An antibody that binds this site on the UPF0102 protein Rvan_1633 from Rhodomicrobium must cover a surface of mixed chemistry. Nonpolar side chains from a helix and neighboring strands lie among carboxylates and exposed backbone groups, which need new hydrogen-bonding partners when water is displaced. Every structure and binding outcome described here is predicted by computation, and none is measured.

Target sequence: MIAASRARNAPNSYKIGVAAETRAKLLLEAKSYRILAERYKTKGGEIDLVAQRGDHLAFVEVKCRRTQEEAAYAVLPRQQARIATAAEVFLGEHAGLSHESASFDVILVSPTQGLSHIEQAFLA

Starting antibody Fv: VH: QVQLVQSGAEVKKPGSSVKVSCKASGYTEPWTKFSWVRQAPGQGLEYLGYIYLKSGYINYNDKFKGRVTITADKSTSTAYMELSSLRSEDTAVYYCARYQGGPYGPSKLVWGQGTMVTVSS VL: DVVMTQSPLSLPVTLGQPASISCRSSQSLLDYNGFNVFYWFQQRPGQSPRRLIYKASDLDSGVPDRFSGSGSGTDFTLKISRVEAEDVGVYYCMQTRHLPPTFGQGTKLEIK

The two are predicted to dock like this:
Amino acid sequence: MIAASRARNAPNSYKIGVAAETRAKLLLEAKSYRILAERYKTKGGEIDLVAQRGDHLAFVEVKCRRTQEEAAYAVLPRQQARIATAAEVFLGEHAGLSHESASFDVILVSPTQGLSHIEQAFLA
Amino acid sequence: QVQLVQSGAEVKKPGSSVKVSCKASGYTEPWTKFSWVRQAPGQGLEYLGYIYLKSGYINYNDKFKGRVTITADKSTSTAYMELSSLRSEDTAVYYCARYQGGPYGPSKLVWGQGTMVTVSS
Amino acid sequence: DVVMTQSPLSLPVTLGQPASISCRSSQSLLDYNGFNVFYWFQQRPGQSPRRLIYKASDLDSGVPDRFSGSGSGTDFTLKISRVEAEDVGVYYCMQTRHLPPTFGQGTKLEIK
Repeated sequence: MIAASRARNAPNSYKIGVAAETRAKLLLEAKSYRILAERYKTKGGEIDLVAQRGDHLAFVEVKCRRTQEEAAYAVLPRQQARIATAAEVFLGEHAGLSHESASFDVILVSPTQGLSHIEQAFLA
Repeated sequence: QVQLVQSGAEVKKPGSSVKVSCKASGYTEPWTKFSWVRQAPGQGLEYLGYIYLKSGYINYNDKFKGRVTITADKSTSTAYMELSSLRSEDTAVYYCARYQGGPYGPSKLVWGQGTMVTVSS
Repeated sequence: DVVMTQSPLSLPVTLGQPASISCRSSQSLLDYNGFNVFYWFQQRPGQSPRRLIYKASDLDSGVPDRFSGSGSGTDFTLKISRVEAEDVGVYYCMQTRHLPPTFGQGTKLEIK
């Protein structure tokens, strides 16, 4: 069992982010993913969700936007690098976990348009 | 095609150190893990440790109790393994291996050519 | 450390005949998702090791289908349905389920 990451601040942005991540987790579980980690923090970056379906690992960034078009391409190179760094740490800490493929995914959460799961949203 | 080229053979005295290099040619991706394995003459394979190139995350086999130091240089795509306080039992061929997996296609494992390290008085 | 025990250690085989190599681990190699984190490697004379099989039974790319792997948990088998001259070498099992990764002692396959 992988321990959940600790939340560190309290404002309304935290509550909105937690709600969006919960909806994203439920979407992934509905797609038969098993959630391996939530808010996985490392020195070099953070991953909102780590999930696995079969031998495929998904490293997921959850974005909450008014429209999904605004968010679809918004994972900046610096953010991509940080997510990729954290993914390597996850793999190193879970060396006994078998996988044959992985992806960097984005789940867009819109209050008006629901959820959109963008598989392989970037290559880092 | 990715290739791993290791540094040349070395002859060392007991108590000294050796540093073996492993240079990757071609594209190096963020999922790249360099592992170090050795093979004593006429014996099987033994794991030493690994490093993930981008993050610098390292794992060591505790059997070597701090005698192994693994580092990497991202700008040259080169991994290094240093073994200190050498003993005759450390005589072996030292291999690096590069794992490439994740979003860039099916997993692929590539081995270097090996570096013979001979420890003799 | 997980002990990986191969048998036999020496395997002389007549060309064209089947060969079978066993590997037993001291601990289960199943991960949380039910996959065996277990591999077979081949090392031809004078060469670096080459991965043949991962997840106990999946053939690596470019490996002939005369090779097959089976087993789960603690007991694993590599089979060659018809041994060819190019199959000469040492075969190793390996696990990465538990740190540190460990290898079996090796099985030397020779043509009689």

Numbering is sequential along each chain and follows no antibody convention. Binder residues are marked heavy or light, and all others belong to the target. Each trial is compared with the template, the best design up to that point.

## Trial 1: heavy Y104E

Heavy Y104, in CDR-H3, has no lasting contact with the target. With glutamate in its place, the design is predicted to bind much more tightly and becomes the template. The glutamate only grazes target S101 and Q120, while heavy S55 gains contact with target T85. Such small changes hardly explain the gain, which may come from removing an awkward aromatic ring.

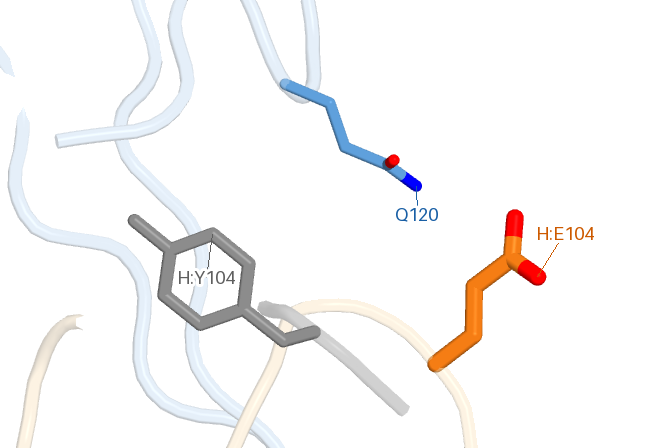
Heavy Y104E near target Q120 (blue), with the old side chain (gray) overlaid on the pose of the new one (orange). Throughout, dashed lines are the polar contacts of just the one model drawn; the text goes by what most predictions agree on, which may be fewer bonds.

## Trial 2: light K55D and R97Y

Light K55, in CDR-L2, forms a salt bridge with target D55 and rests against E100, while light R97, in CDR-L3, brushes target G96. Together the substitutions are strongly disfavored by the calculation and are dropped. No reliable pose emerges, so the new contacts are unknown. Repulsion between the introduced aspartate and the target's carboxylates is plausible, although neither substitution is tested alone.

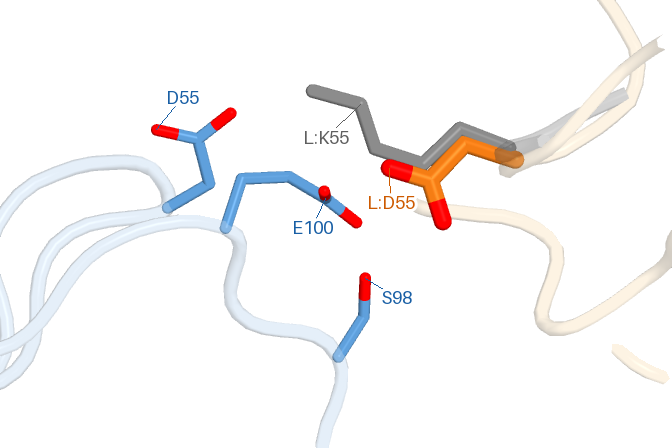
Light K55D, laid onto the earlier pose, beside target D55, S98 and E100.

## Trial 3: heavy E104R

Arginine replaces the glutamate that grazes target S101 and Q120. This variant comes out far behind in the prediction, and glutamate stays. The arginine lies against target Q120 and hydrogen-bonds to it, but the backbone of heavy S107 loses a hydrogen bond to target E100. A large cation here may disturb the rest of CDR-H3.

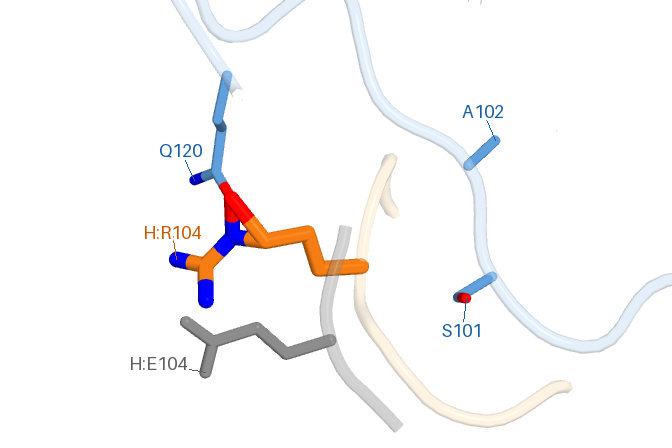
Heavy E104R with target S101, A102 and Q120.

## Trial 4: heavy G105S

Heavy G105, in CDR-H3, makes marginal contact with target E100 and S101. The serine variant is expected to be a weaker binder and is set aside. Serine touches the same residues just as lightly, but heavy G102 and S107 lose backbone hydrogen bonds to target A102 and E100. Those losses may outweigh gains elsewhere, including a salt bridge from light R51 to target E100.

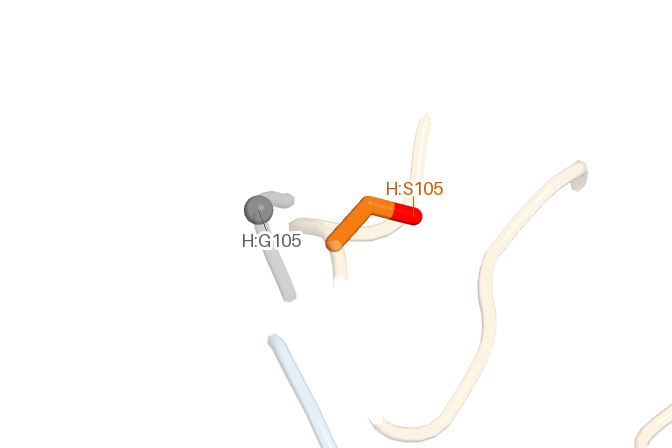
Heavy G105S, with no target residue near enough to draw.

## Trial 5: heavy T32V and E104D

Heavy T32, in CDR-H1, just reaches target E88, as heavy E104 does target S101 and Q120. The pair leaves predicted binding essentially unchanged, and the template stands. Valine still skims target E88 and aspartate skims Q120, suggesting that neither side chain bears much of the interface.

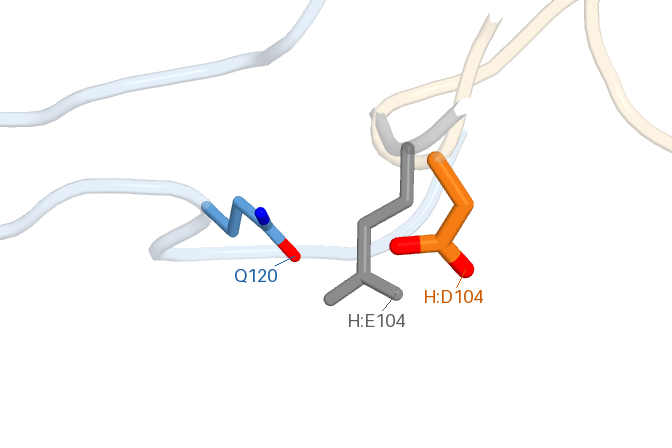
Heavy E104D beside target Q120.

## Trial 6: heavy W31L

Heavy W31, in CDR-H1, sits against a nonpolar patch formed by target F59, A87, L91, A102 and F104. Leucine is computed to be favorable and is carried forward. It keeps target A87, L91 and F104, gives up F59 and A102, and engages E88 through packing and a backbone hydrogen bond. Heavy Y99 also gains a hydrogen bond to the backbone of target H99. The smaller hydrophobe probably lets the surrounding loops settle better.

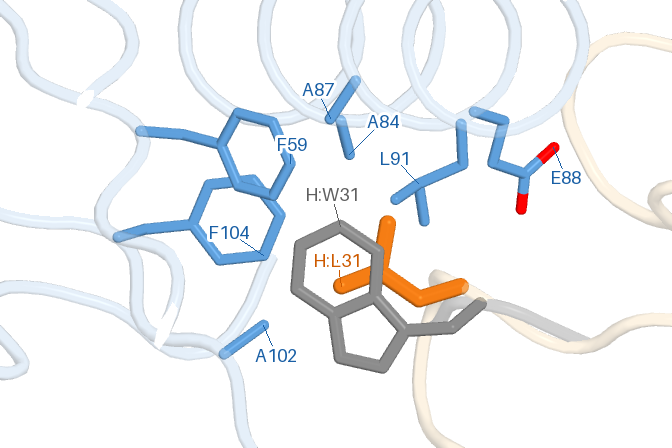
Heavy W31L among target F59, A87, E88, L91, A102 and F104.

## Trial 7: heavy E29Y and G101L

Neither heavy E29, in CDR-H1, nor heavy G101, in CDR-H3, touches the target consistently. The double substitution comes out ahead in the prediction and becomes the template. Tyrosine rests on target L123 and hydrogen-bonds to the backbone of A102, while leucine covers target L91 and the stretch from H99 to A102. The backbone bond to target E88 passes from heavy L31 to heavy T32. Added burial is a likely cause, but the credit cannot be divided between the substitutions.

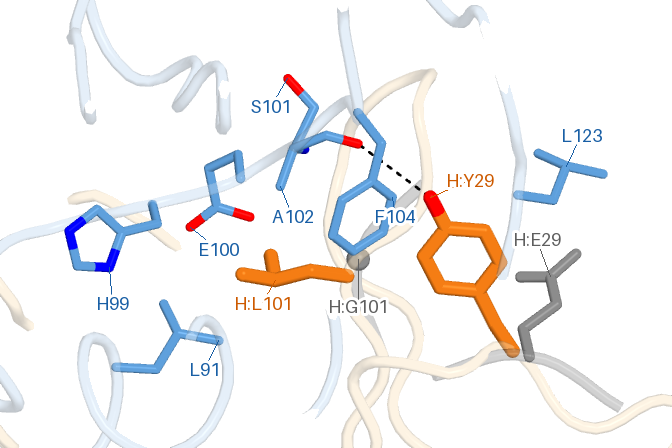
Heavy G101L and E29Y with target L91, H99 to A102, F104 and L123.

## Trial 8: heavy P30M

Heavy P30, in CDR-H1, lies against target L123 and A124. Methionine is computed to be neutral and is not adopted. It only brushes target E88 and A124, and new packing by heavy L31 and K54 on the target helix may compensate.

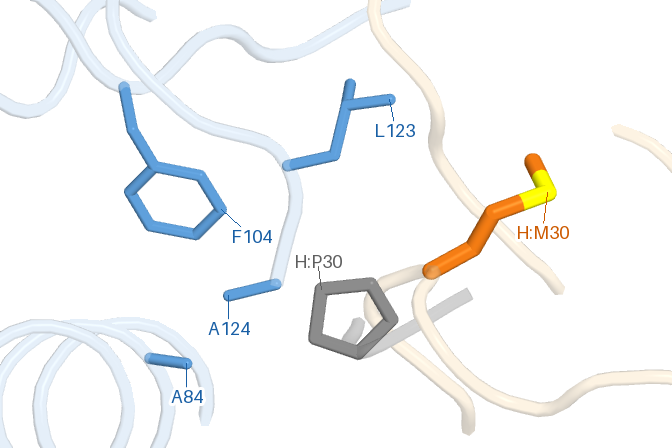
Heavy P30M near target A84, F104, L123 and A124.

## Trial 9: light D31K

In CDR-L1, light D31 contacts target L97 and hydrogen-bonds to the backbone of S98. Reversing its charge makes little difference to predicted binding, so aspartate remains. Lysine keeps the packing and loses the hydrogen bond, which appears either dispensable or offset by new contacts between heavy Y99 and target H99.

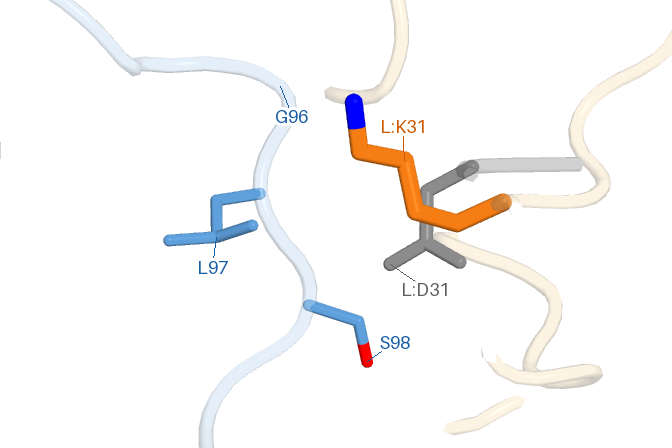
Light D31K beside target G96, L97 and S98.

## Trial 10: heavy K54N

Heavy K54, in CDR-H2, leans on target A84 and T85, and its backbone hydrogen-bonds to E88. Asparagine comes out level in the prediction and is not retained. It preserves the backbone bond and exchanges the lysine's packing for contact and a side-chain hydrogen bond with target E88, apparently an even trade.

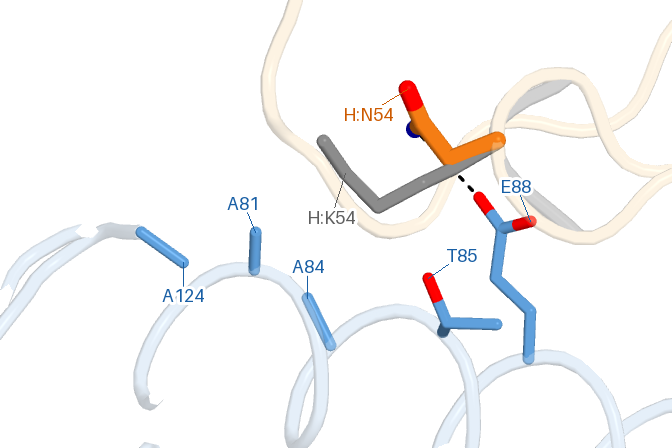
Heavy K54N with target A81, A84, T85, E88 and A124.

## Trial 11: heavy Y99G and S107G

In CDR-H3, heavy Y99 hydrogen-bonds to the backbone of target H99, and heavy S107 bonds to target E100 through both backbone and side chain. The double glycine variant is predicted to bind about as tightly, leaving the template unchanged. The side-chain bonds vanish while the backbone bonds to target E100 persist, suggesting that the main chain matters more here.

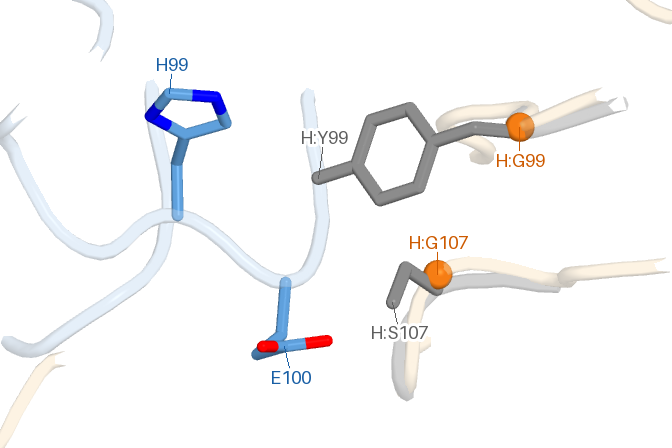
Heavy S107G and Y99G beside target H99 and E100.

## Trial 12: heavy G105R

Arginine replaces the glycine at the fringe of target E100 and S101. The calculation shows no clear preference, and glycine is kept. Arginine reaches target D55 and forms a salt bridge, whose benefit may be spent on desolvating and ordering a long side chain. Lack of room therefore seems a poor explanation for the serine result, although the template has since changed.

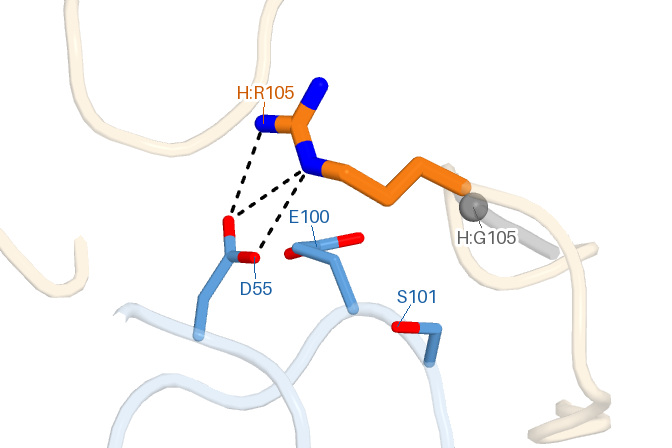
Heavy G105R with target D55, E100 and S101.

## Trial 13: heavy E104L

In the current template, heavy E104 hydrogen-bonds to target Q120. The leucine variant is expected to be a comparable binder and is not carried forward. Leucine merely grazes target S101 and Q120, so neither the bond nor the negative charge seems necessary. Tyrosine and arginine may instead suffer from their greater size.

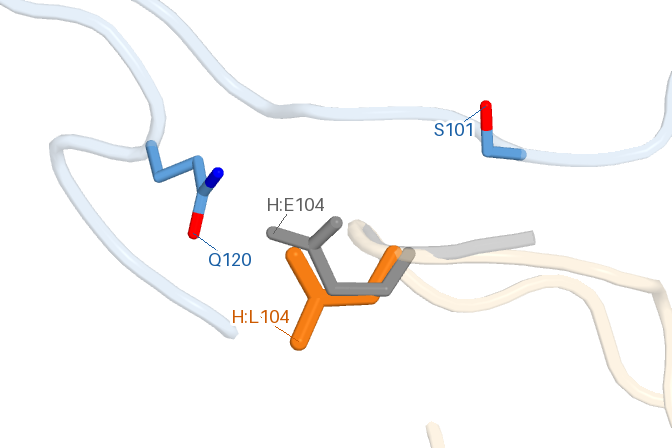
Heavy E104L near target S101 and Q120.

## Trial 14: heavy K54R

This substitution conserves the charge of the lysine lying on target A84 and T85. Predicted affinity is about the same, and lysine stays. Arginine retains that packing and the backbone bond to target E88, adding a hydrogen bond to the backbone of A124 that may be too exposed to contribute much.

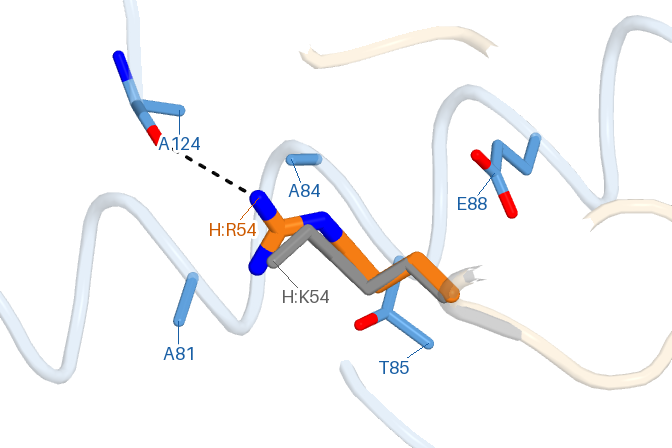
Heavy K54R among target A81, A84, T85, E88 and A124.

## Trial 15: heavy P103D and G105E

In CDR-H3, heavy P103 rests on target Q120, and heavy G105 skirts target E100 and S101. The acidic pair is neither favored nor disfavored by the calculation, so the template holds. Aspartate maintains contact with target Q120, while glutamate lies against E100 and close to the like charge of D55. Solvent screening or added contacts from heavy Y99 and light V37 may offset the repulsion.

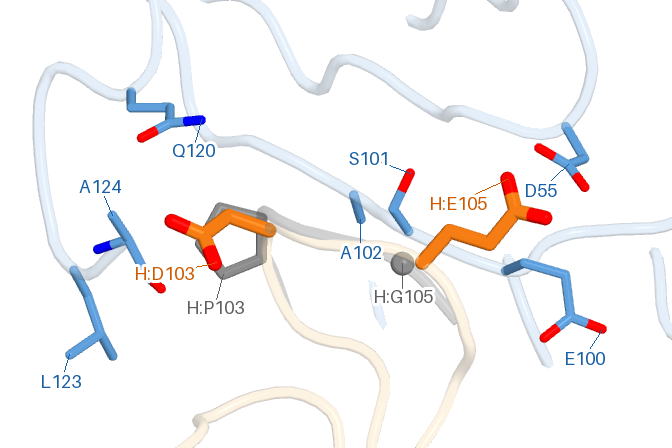
Heavy P103D and G105E with target residues including D55, E100, S101 and Q120.

## Trial 16: heavy Y29M and light R97Y

Heavy Y29 contacts target L123 and hydrogen-bonds to the backbone of A102, while light R97 rests on target G96. The variant roughly ties in the prediction and is not adopted. Both new side chains preserve the packing, although the tyrosine's bond to target A102 is lost. Tolerance of light R97Y here points to light K55D as the likelier cause of the loss in trial 2.

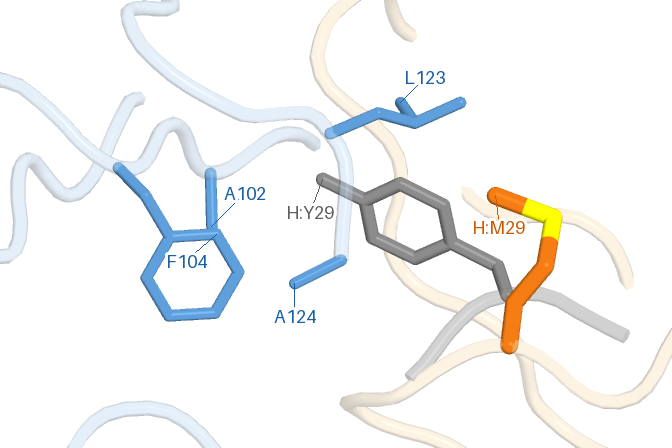
Heavy Y29M beside target A102, F104, L123 and A124.

## What the predictions favor

The best design of the series is the template from trial 7. It carries heavy E29Y, W31L, G101L and Y104E and is predicted to bind much more tightly than the start, with a confidently modelled interface.

Final sequence: VH: QVQLVQSGAEVKKPGSSVKVSCKASGYTYPLTKFSWVRQAPGQGLEYLGYIYLKSGYINYNDKFKGRVTITADKSTSTAYMELSSLRSEDTAVYYCARYQLGPEGPSKLVWGQGTMVTVSS VL: DVVMTQSPLSLPVTLGQPASISCRSSQSLLDYNGFNVFYWFQQRPGQSPRRLIYKASDLDSGVPDRFSGSGSGTDFTLKISRVEAEDVGVYYCMQTRHLPPTFGQGTKLEIK

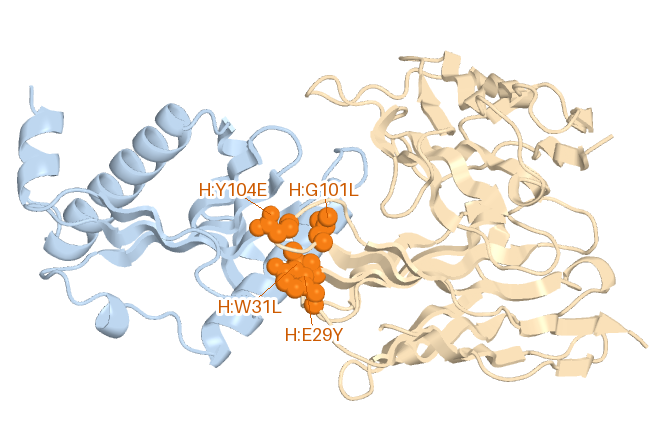
The final complex, with the target pale blue, the binder pale orange and the side chains that differ from the start as orange spheres.

The predictions favor nonpolar cover of target A87, L91, F104 and L123. Leucine suits heavy 31 better than tryptophan, and tyrosine at heavy 29 with leucine at heavy 101 extends the covered surface. Heavy Y52 and Y57, which are never varied, line the target helix. Around this core, target E88 accepts hydrogen bonds from heavy T32, K54 and S55, and the backbones of heavy G102 and S107 pair with target A102 and E100. The light chain appears best served by keeping a positive charge at light 55, opposite target D55.

The calculations argue against tyrosine or arginine at heavy 104, where glutamate, leucine and probably aspartate serve about equally. They also disfavor serine at heavy 105 and, by inference, an acid at light 55 or changes that loosen the CDR-H3 backbone bonds. Extra hydrogen bonds or salt bridges from heavy 54 and 105 bring no clear predicted gain.